# Substitutions in a minibinder against a SipL SPOCS domain

The binder covers a surface of β-strands and an adjoining loop on a SipL SPOCS domain-containing protein from Thermoanaerobacteraceae. The strands mix hydrophobic and polar side chains, and the loop is rich in glycine and threonine.

Target sequence: MPYYQVDEVVGIGSTQILLVRDITFAVPVYEVIEELFTVNITDCHVCTDKVIFNGAVEKNIVYKTPPGVTGEGTIAYHKEDFTFSGFVTVPGAKPGDKCQIEKAEVGDCRFLIPATPPPYISAKQKFIVDIAIKVIRTLEQPTI

Starting minibinder, 63 residues: GKEIKFRLEVNLNKLIVTIFPAGSDEPLQEEEFDSVDNMVKWIQHWKKHFGLKIEEVEFVVIR

The two are predicted to dock like this:
Amino acid sequence: MPYYQVDEVVGIGSTQILLVRDITFAVPVYEVIEELFTVNITDCHVCTDKVIFNGAVEKNIVYKTPPGVTGEGTIAYHKEDFTFSGFVTVPGAKPGDKCQIEKAEVGDCRFLIPATPPPYISAKQKFIVDIAIKVIRTLEQPTI
Amino acid sequence: GKEIKFRLEVNLNKLIVTIFPAGSDEPLQEEEFDSVDNMVKWIQHWKKHFGLKIEEVEFVVIR
Repeated sequence: MPYYQVDEVVGIGSTQILLVRDITFAVPVYEVIEELFTVNITDCHVCTDKVIFNGAVEKNIVYKTPPGVTGEGTIAYHKEDFTFSGFVTVPGAKPGDKCQIEKAEVGDCRFLIPATPPPYISAKQKFIVDIAIKVIRTLEQPTI
Repeated sequence: GKEIKFRLEVNLNKLIVTIFPAGSDEPLQEEEFDSVDNMVKWIQHWKKHFGLKIEEVEFVVIR
């Protein structure tokens, strides 16, 4: 009797992870243009009722430097790459099930908190990473 | 005060910079980059080449 494979969704779990980074800029910040975040989950492992995972953030801050008396100033950037870990609860998940990343991104809740008014070289950055992971179980079904 | 001479529209998802004269919707130039580093270096070079002051350039971020 030949068989084919069908994926059954066991469930979806989600979590939010607060990340806080202290930043020292190599060149003083006059005005931030934009903060860029890329989030990737680098691996996930299904346990009983849980999925554990590791992720990575690539972060860039693009900014204007002080114009000074000449108005020269320029554009600069600050790059930081770092890792994080976490888990989601997925009732019914079991070892041998597969995990699939449904969401991994920095949401709208983000803050850059300078240590002083411009120009500054220090800031604290706070942001929330939204994670959603689906657990899938592959079943074999008779073709008839 | 400083008079804006150019507007740079920066698409940070696609890493595209589009250059407009101030007050115009007709682009002069558009450049695409493979990294933030190359984009920033290019903007630095462009600004220096035209003798522009940082406050003469308006940056507008596009999503």

All structures here are predicted, and every binding outcome is computed from them rather than measured. Each trial is made on the best design so far, called the template, and is compared with it.

## 1. V36I

The short version for V36I: likely no change in predicted binding. In the binder's helix, Val36 rests against target Asn60 and Tyr77, and isoleucine keeps the same partners. Its extra carbon seems to fit without adding anything, so the starting design remains the template.

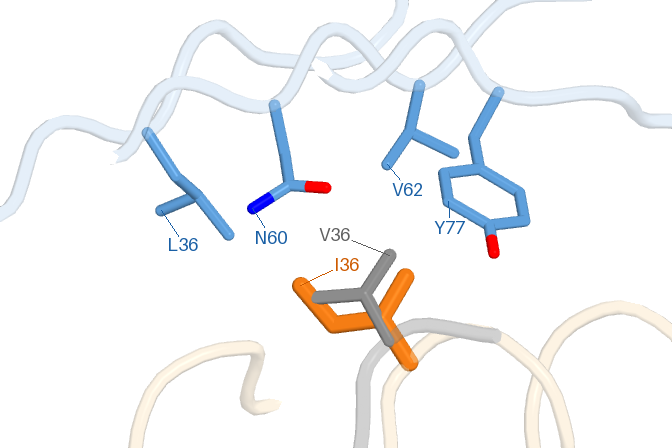
V36I, with the old side chain in gray, the new one in orange, and target Leu36, Asn60, Val62 and Tyr77 in blue. The close-ups each come from a single predicted structure, whose polar contacts are dashed; the text counts only contacts that most of the models share.

## 2. D37N and F59I

After D37N and F59I, predicted binding deteriorates. In the template, helix residue Asp37 hydrogen-bonds to target Tyr77, while Phe59, on the binder's fourth strand, lies against target Ile33, Lys64 and Ile75. The variant cannot be placed reliably on the target. A weaker hydrogen bond or the loss of the broad aromatic ring could be responsible, and neither substitution is kept.

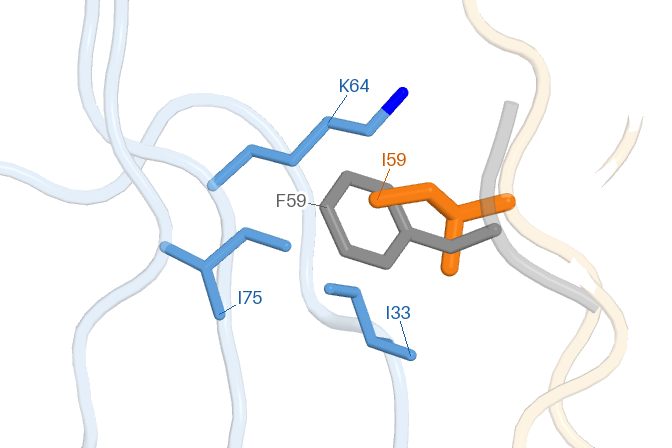
F59I beside target Ile33, Lys64 and Ile75.

## 3. V36L and I54A

Swap in V36L and I54A, and the design ends up a weaker binder in the prediction. Binder Val36 normally meets target Asn60 and Tyr77. Ile54, in a binder loop, nestles among target Lys64, Pro67, Glu72, Gly73 and Thr74. Alanine would plausibly leave that space underfilled, but the variant's position is uncertain and leucine may share the blame. The template stays.

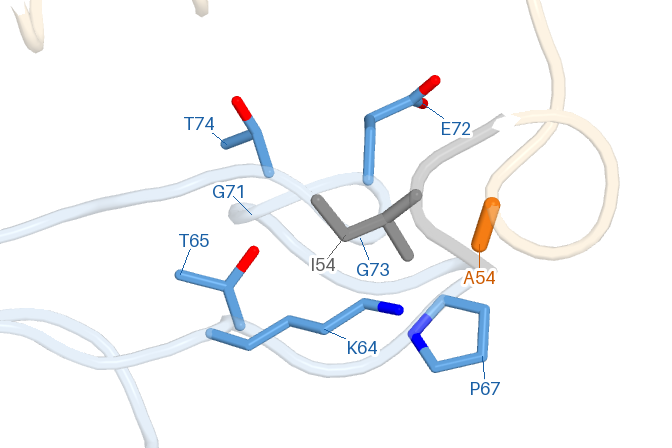
I54A with nearby target residues, including Lys64, Pro67 and Gly71 to Thr74.

## 4. V57W

If V57W goes ahead, the template is expected to remain the better binder. Val57, on the binder's fourth strand, only grazes target Lys64. Tryptophan offers far more surface, yet yields no dependable bound arrangement. Its bulk may disturb the strand or its approach to the target, and valine is retained.

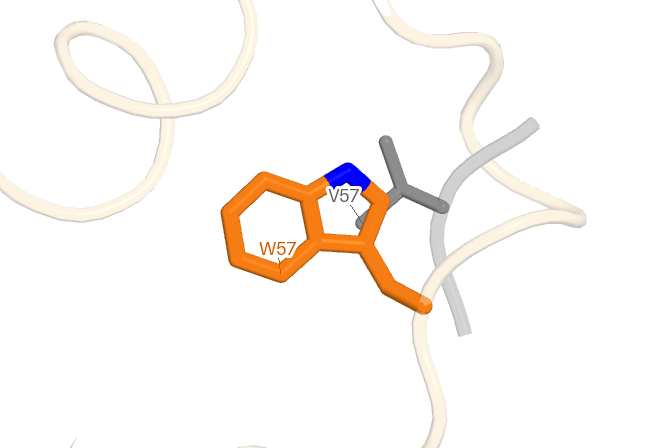
V57W, with no target residue close enough to be drawn.

## 5. V57Y

Under V57Y, the modelled interface becomes weaker. Valine's light touch on target Lys64 again gives way to an uncertain placement. Taken with tryptophan, this suggests that large aromatic rings suit the position poorly, though such a sparse contact cannot show why. Binder Val57 stays.

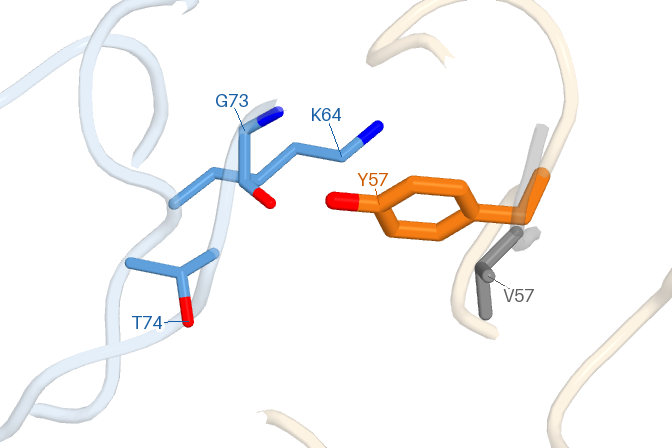
V57Y near target Lys64, Gly73 and Thr74.

## 6. I43F

The I43F variant shows better predicted binding. Ile43, in the binder's helix, leans on target Ile75, and phenylalanine extends the contact to Thr74. The flat ring probably covers this patch more fully. The gain comes even though binder Lys47 loses its salt bridge and hydrogen bond to target Glu72, and binder Val36 leaves target Asn60. This variant becomes the template.

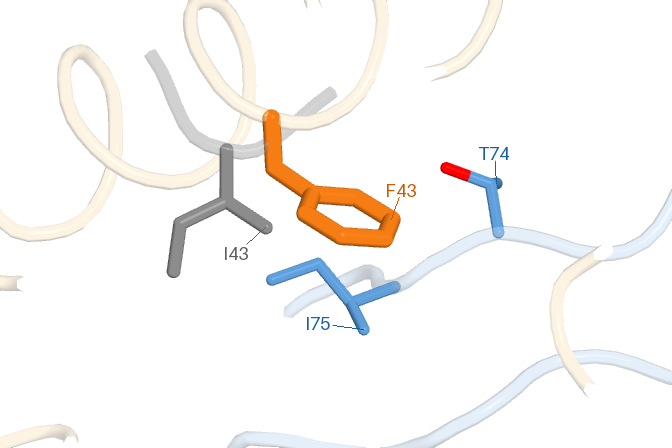
I43F next to target Thr74 and Ile75.

## 7. V10L

The short version for V10L: better binding is predicted. Val10, on the binder's first strand, has no consistent contact with the target, whereas the longer leucine just reaches target Ile33. So faint a contact hardly explains the gain, and better packing within the binder is another possibility. Leu10 joins Phe43 in the template.

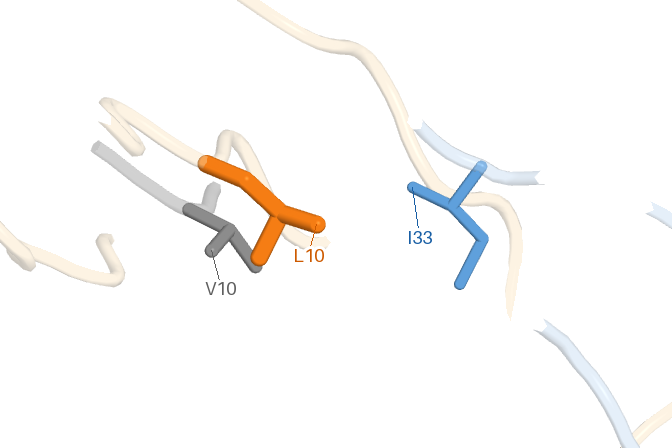
V10L alongside target Ile33.

## 8. Q44M

After Q44M, computed binding deteriorates sharply. In this template, helix residue Gln44 sits against target Thr74, but with methionine no trustworthy complex emerges. The side chains are similar in length, which suggests that the polar amide matters beside the target's exposed backbone. Gln44 is kept.

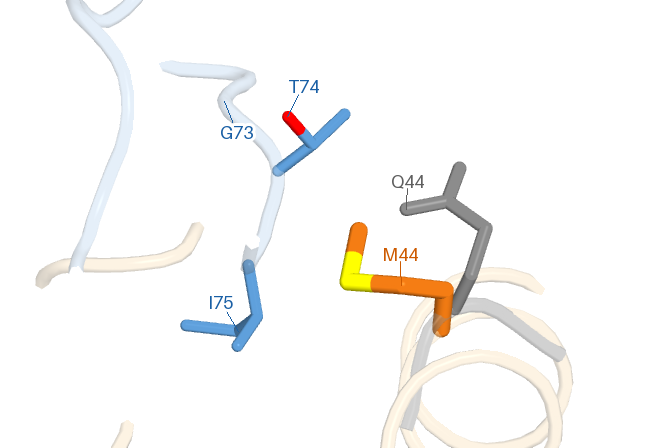
Q44M with target Gly73, Thr74 and Ile75.

## 9. R63Q

Swap in R63Q and the model gives a far weaker binder. The binder's terminal Arg63 forms a salt bridge with target Glu34, while glutamine settles against target Leu36. The whole binder shifts, and its Leu12, Asp37 and Val40 lose packing against target Glu34, Tyr77 and Ala76, respectively. New contacts with the target loop apparently do not compensate. The cost may lie in this rearrangement more than in the missing charge, and the template is unchanged.

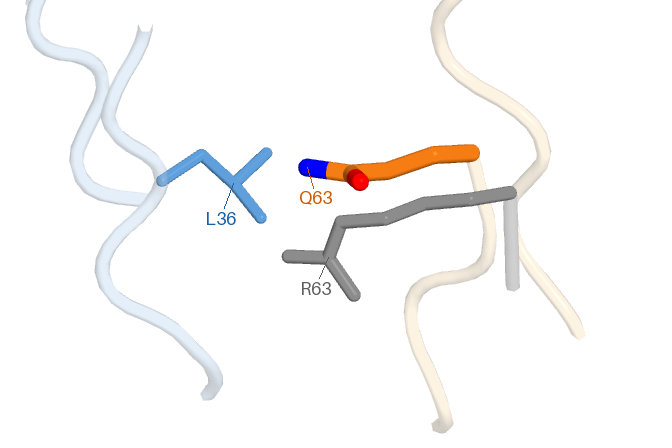
R63Q near target Leu36, with the old binder laid onto the new pose.

## 10. I54H

If I54H goes ahead, the template is predicted to be much the better binder. Binder Ile54 fits among target Lys64, Pro67, Gly73 and Thr74, and the histidine variant has no well-defined placement. A flat, polar ring is presumably a poor substitute for a branched hydrocarbon against proline and the carbon stem of lysine. Ile54 remains.

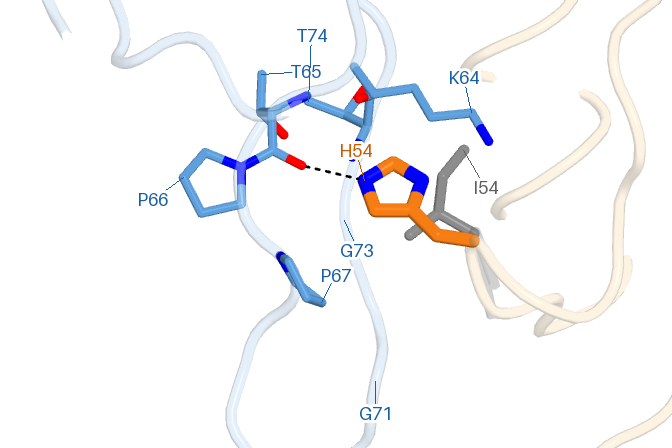
I54H among target residues including Lys64, Pro67, Gly73 and Thr74.

## 11. V61N

Under V61N, the interface is expected to weaken. Val61, on the binder's fourth strand, contacts target Ile33 and Glu34, and asparagine trades that packing for a hydrogen bond to the Ile33 backbone. Binder Ile54 also gains a backbone bond to target Gly71 but leaves Lys64. The new bonds seem not to repay the lost nonpolar contact, so valine stays.

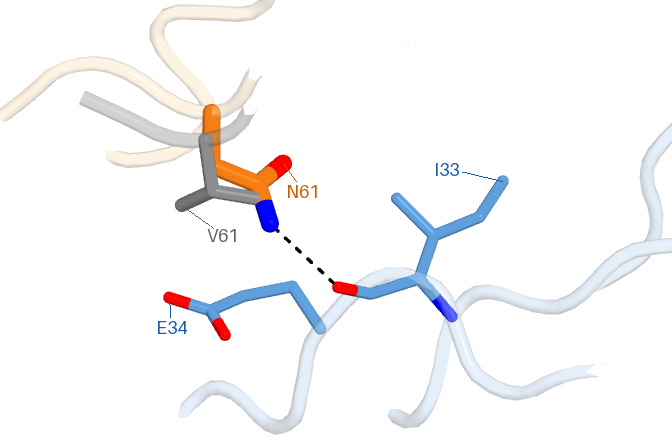
V61N beside target Ile33 and Glu34.

## 12. V40Q

The V40Q variant shows much poorer predicted binding. From the binder's helix, Val40 covers target Ile75, Ala76 and Tyr77. Glutamine keeps only Ile75, adding a hydrogen bond to its backbone. The binder moves, gaining backbone bonds to target Lys64, but its Leu12 leaves target Glu34 and Leu36 and its Asp37 no longer bonds to target Tyr77. A long polar chain probably cannot occupy valine's close-fitting site, and it is not adopted.

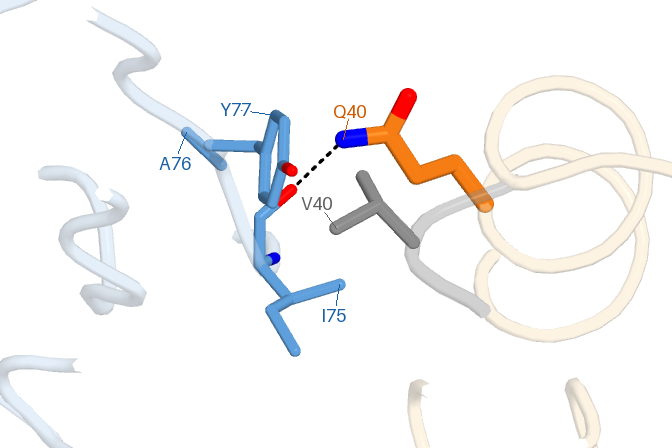
V40Q with target Ile75, Ala76 and Tyr77.

## 13. K47Q and E55Q

The short version for K47Q with E55Q: the prediction favors them over the template. Lys47, in the binder's helix, touches target Thr74 and bonds to the backbone of Gly71 and Gly73. Glutamine keeps the Thr74 packing and Gly73 bond, and exchanges the Gly71 bond for one to Thr74. In the binder loop, Glu55 rests on target Pro67, whereas Gln55 only brushes Pro67 and Gly71.

Elsewhere, binder Gln44 gains a bond to the target Ile75 backbone, and binder Val36 and Lys53 regain packing, although Phe43 leaves target Thr74. Neutral amides may suit this loop, but neither substitution can be credited alone. Both enter the template.

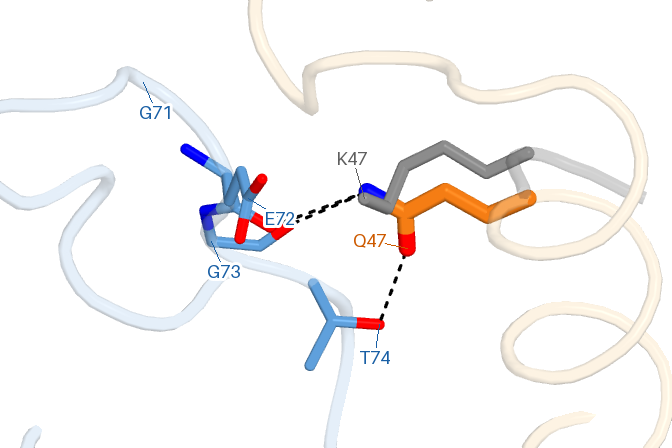
K47Q beside target Gly71, Glu72, Gly73 and Thr74.

## 14. V40L and Q55N

After V40L and Q55N, modelled binding deteriorates greatly. Binder Leu40 still meets target Ile75 and Tyr77 but misses Ala76, and binder Val36 leaves target Asn60. Binder Asn55, like the glutamine before it, makes only glancing contacts. Leucine may hold the helix away from the strand, though this trial does not isolate its effect. Both are set aside.

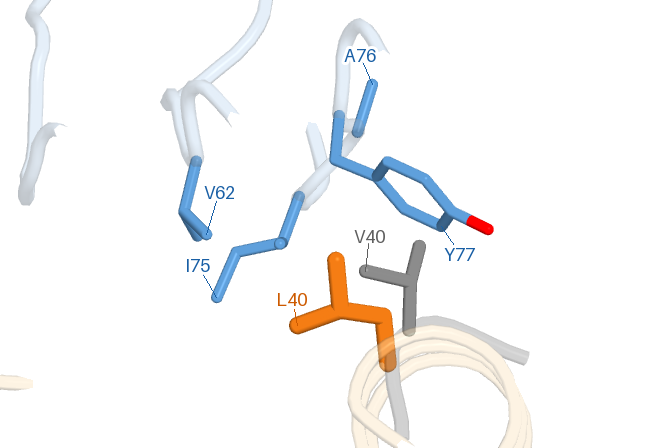
V40L near target Val62, Ile75, Ala76 and Tyr77.

## 15. I54A

Swap in I54A alone and the computed result is a far weaker binder. Alanine still touches target Gly73 and Thr74 but cannot reach Lys64 or Pro67, and its backbone hydrogen bond moves from Gly71 to Gly73. Binder Gln44 also loses contact with target Thr74. Backbone bonding apparently cannot replace isoleucine's hydrophobic bulk, so the template keeps Ile54.

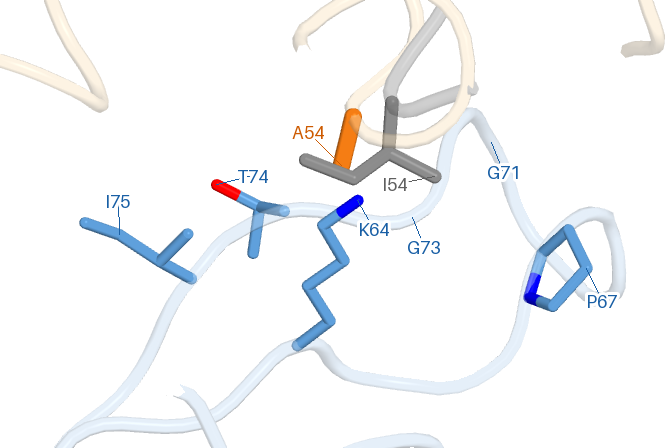
I54A among target Lys64, Pro67, Gly71, Gly73, Thr74 and Ile75.

## 16. Q47N

If Q47N goes ahead, the template is expected to be the better binder by a wide margin. Asparagine preserves the bond to the target Gly73 backbone but neither bonds to nor packs against Thr74, which binder Gln44 also leaves. The side chain is the same amide shortened by a carbon, so reach is the likely issue. Gln47 stays.

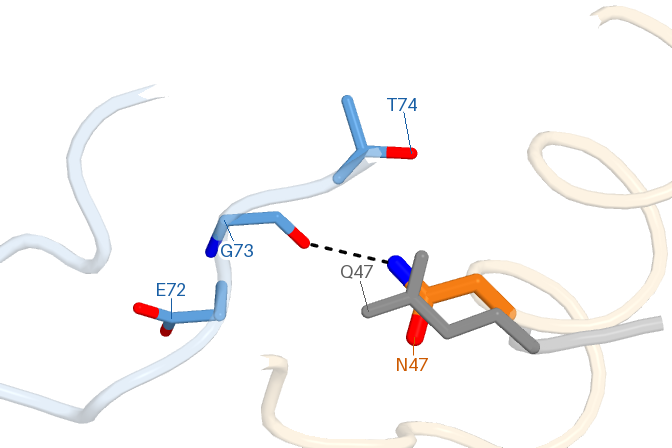
Q47N with target Glu72, Gly73 and Thr74.

## 17. V40I

Under V40I, the predicted interface becomes weaker. Isoleucine holds target Ile75 and Tyr77 but loses Ala76, as glutamine and leucine do, and binder Gln44 slips off target Thr74. Even one added carbon seems too much for this site, and valine is retained.

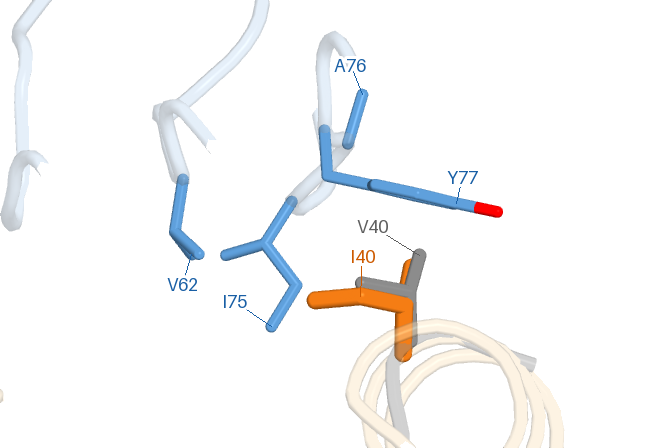
V40I alongside target Val62, Ile75, Ala76 and Tyr77.

## 18. R63S

The R63S variant shows essentially unchanged predicted binding. Serine gives up the salt bridge to target Glu34 and finds no lasting contact. The bridge therefore looks dispensable in this template, and the large loss with R63Q may reflect that variant's shifted position or its earlier template. Arg63 is kept.

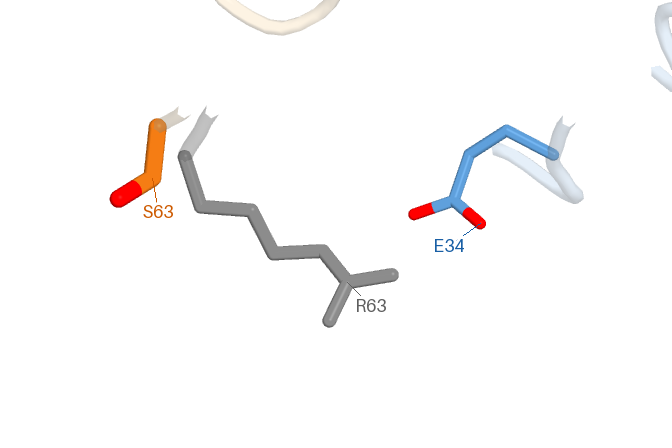
R63S near target Glu34.

## The resulting design

The best design overall comes from trial 13 and carries V10L, I43F, K47Q and E55Q. It is predicted to bind far better than the start, with a confidently modelled interface.

Final sequence: GKEIKFRLELNLNKLIVTIFPAGSDEPLQEEEFDSVDNMVKWFQHWQKHFGLKIQEVEFVVIR

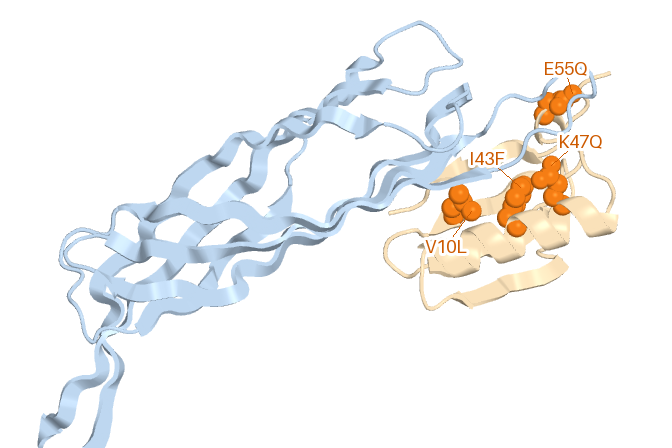
The final complex, with the target in pale blue, the binder in pale orange, and side chains that differ from the start as orange spheres.

## What this target wants from a binder

The predictions favor closely sized hydrophobic side chains over target Ile75 to Tyr77: a compact valine at binder position 40, phenylalanine at 43, and valine or isoleucine at 36. At the target loop, they favor isoleucine at binder position 54, filling the space by target Lys64 and Pro67, and glutamines at 44 and 47, long enough to reach target Thr74 and the neighboring backbone.

Around target Ile33 and Glu34, the preferred binder residues are the nonpolar Leu10 and Val61. Binder Leu12, Asp37 and Phe59 also form part of the modelled interface, though none is tested alone. Binder position 63 tolerates serine, so its salt bridge appears optional, but glutamine there fares badly.

The predictions argue against enlarging binder residue 40, shortening 47, or placing methionine at 44, alanine or histidine at 54, or large aromatics at 57. At positions 40 and 61, they favor keeping snug nonpolar packing over trading it for a new hydrogen bond.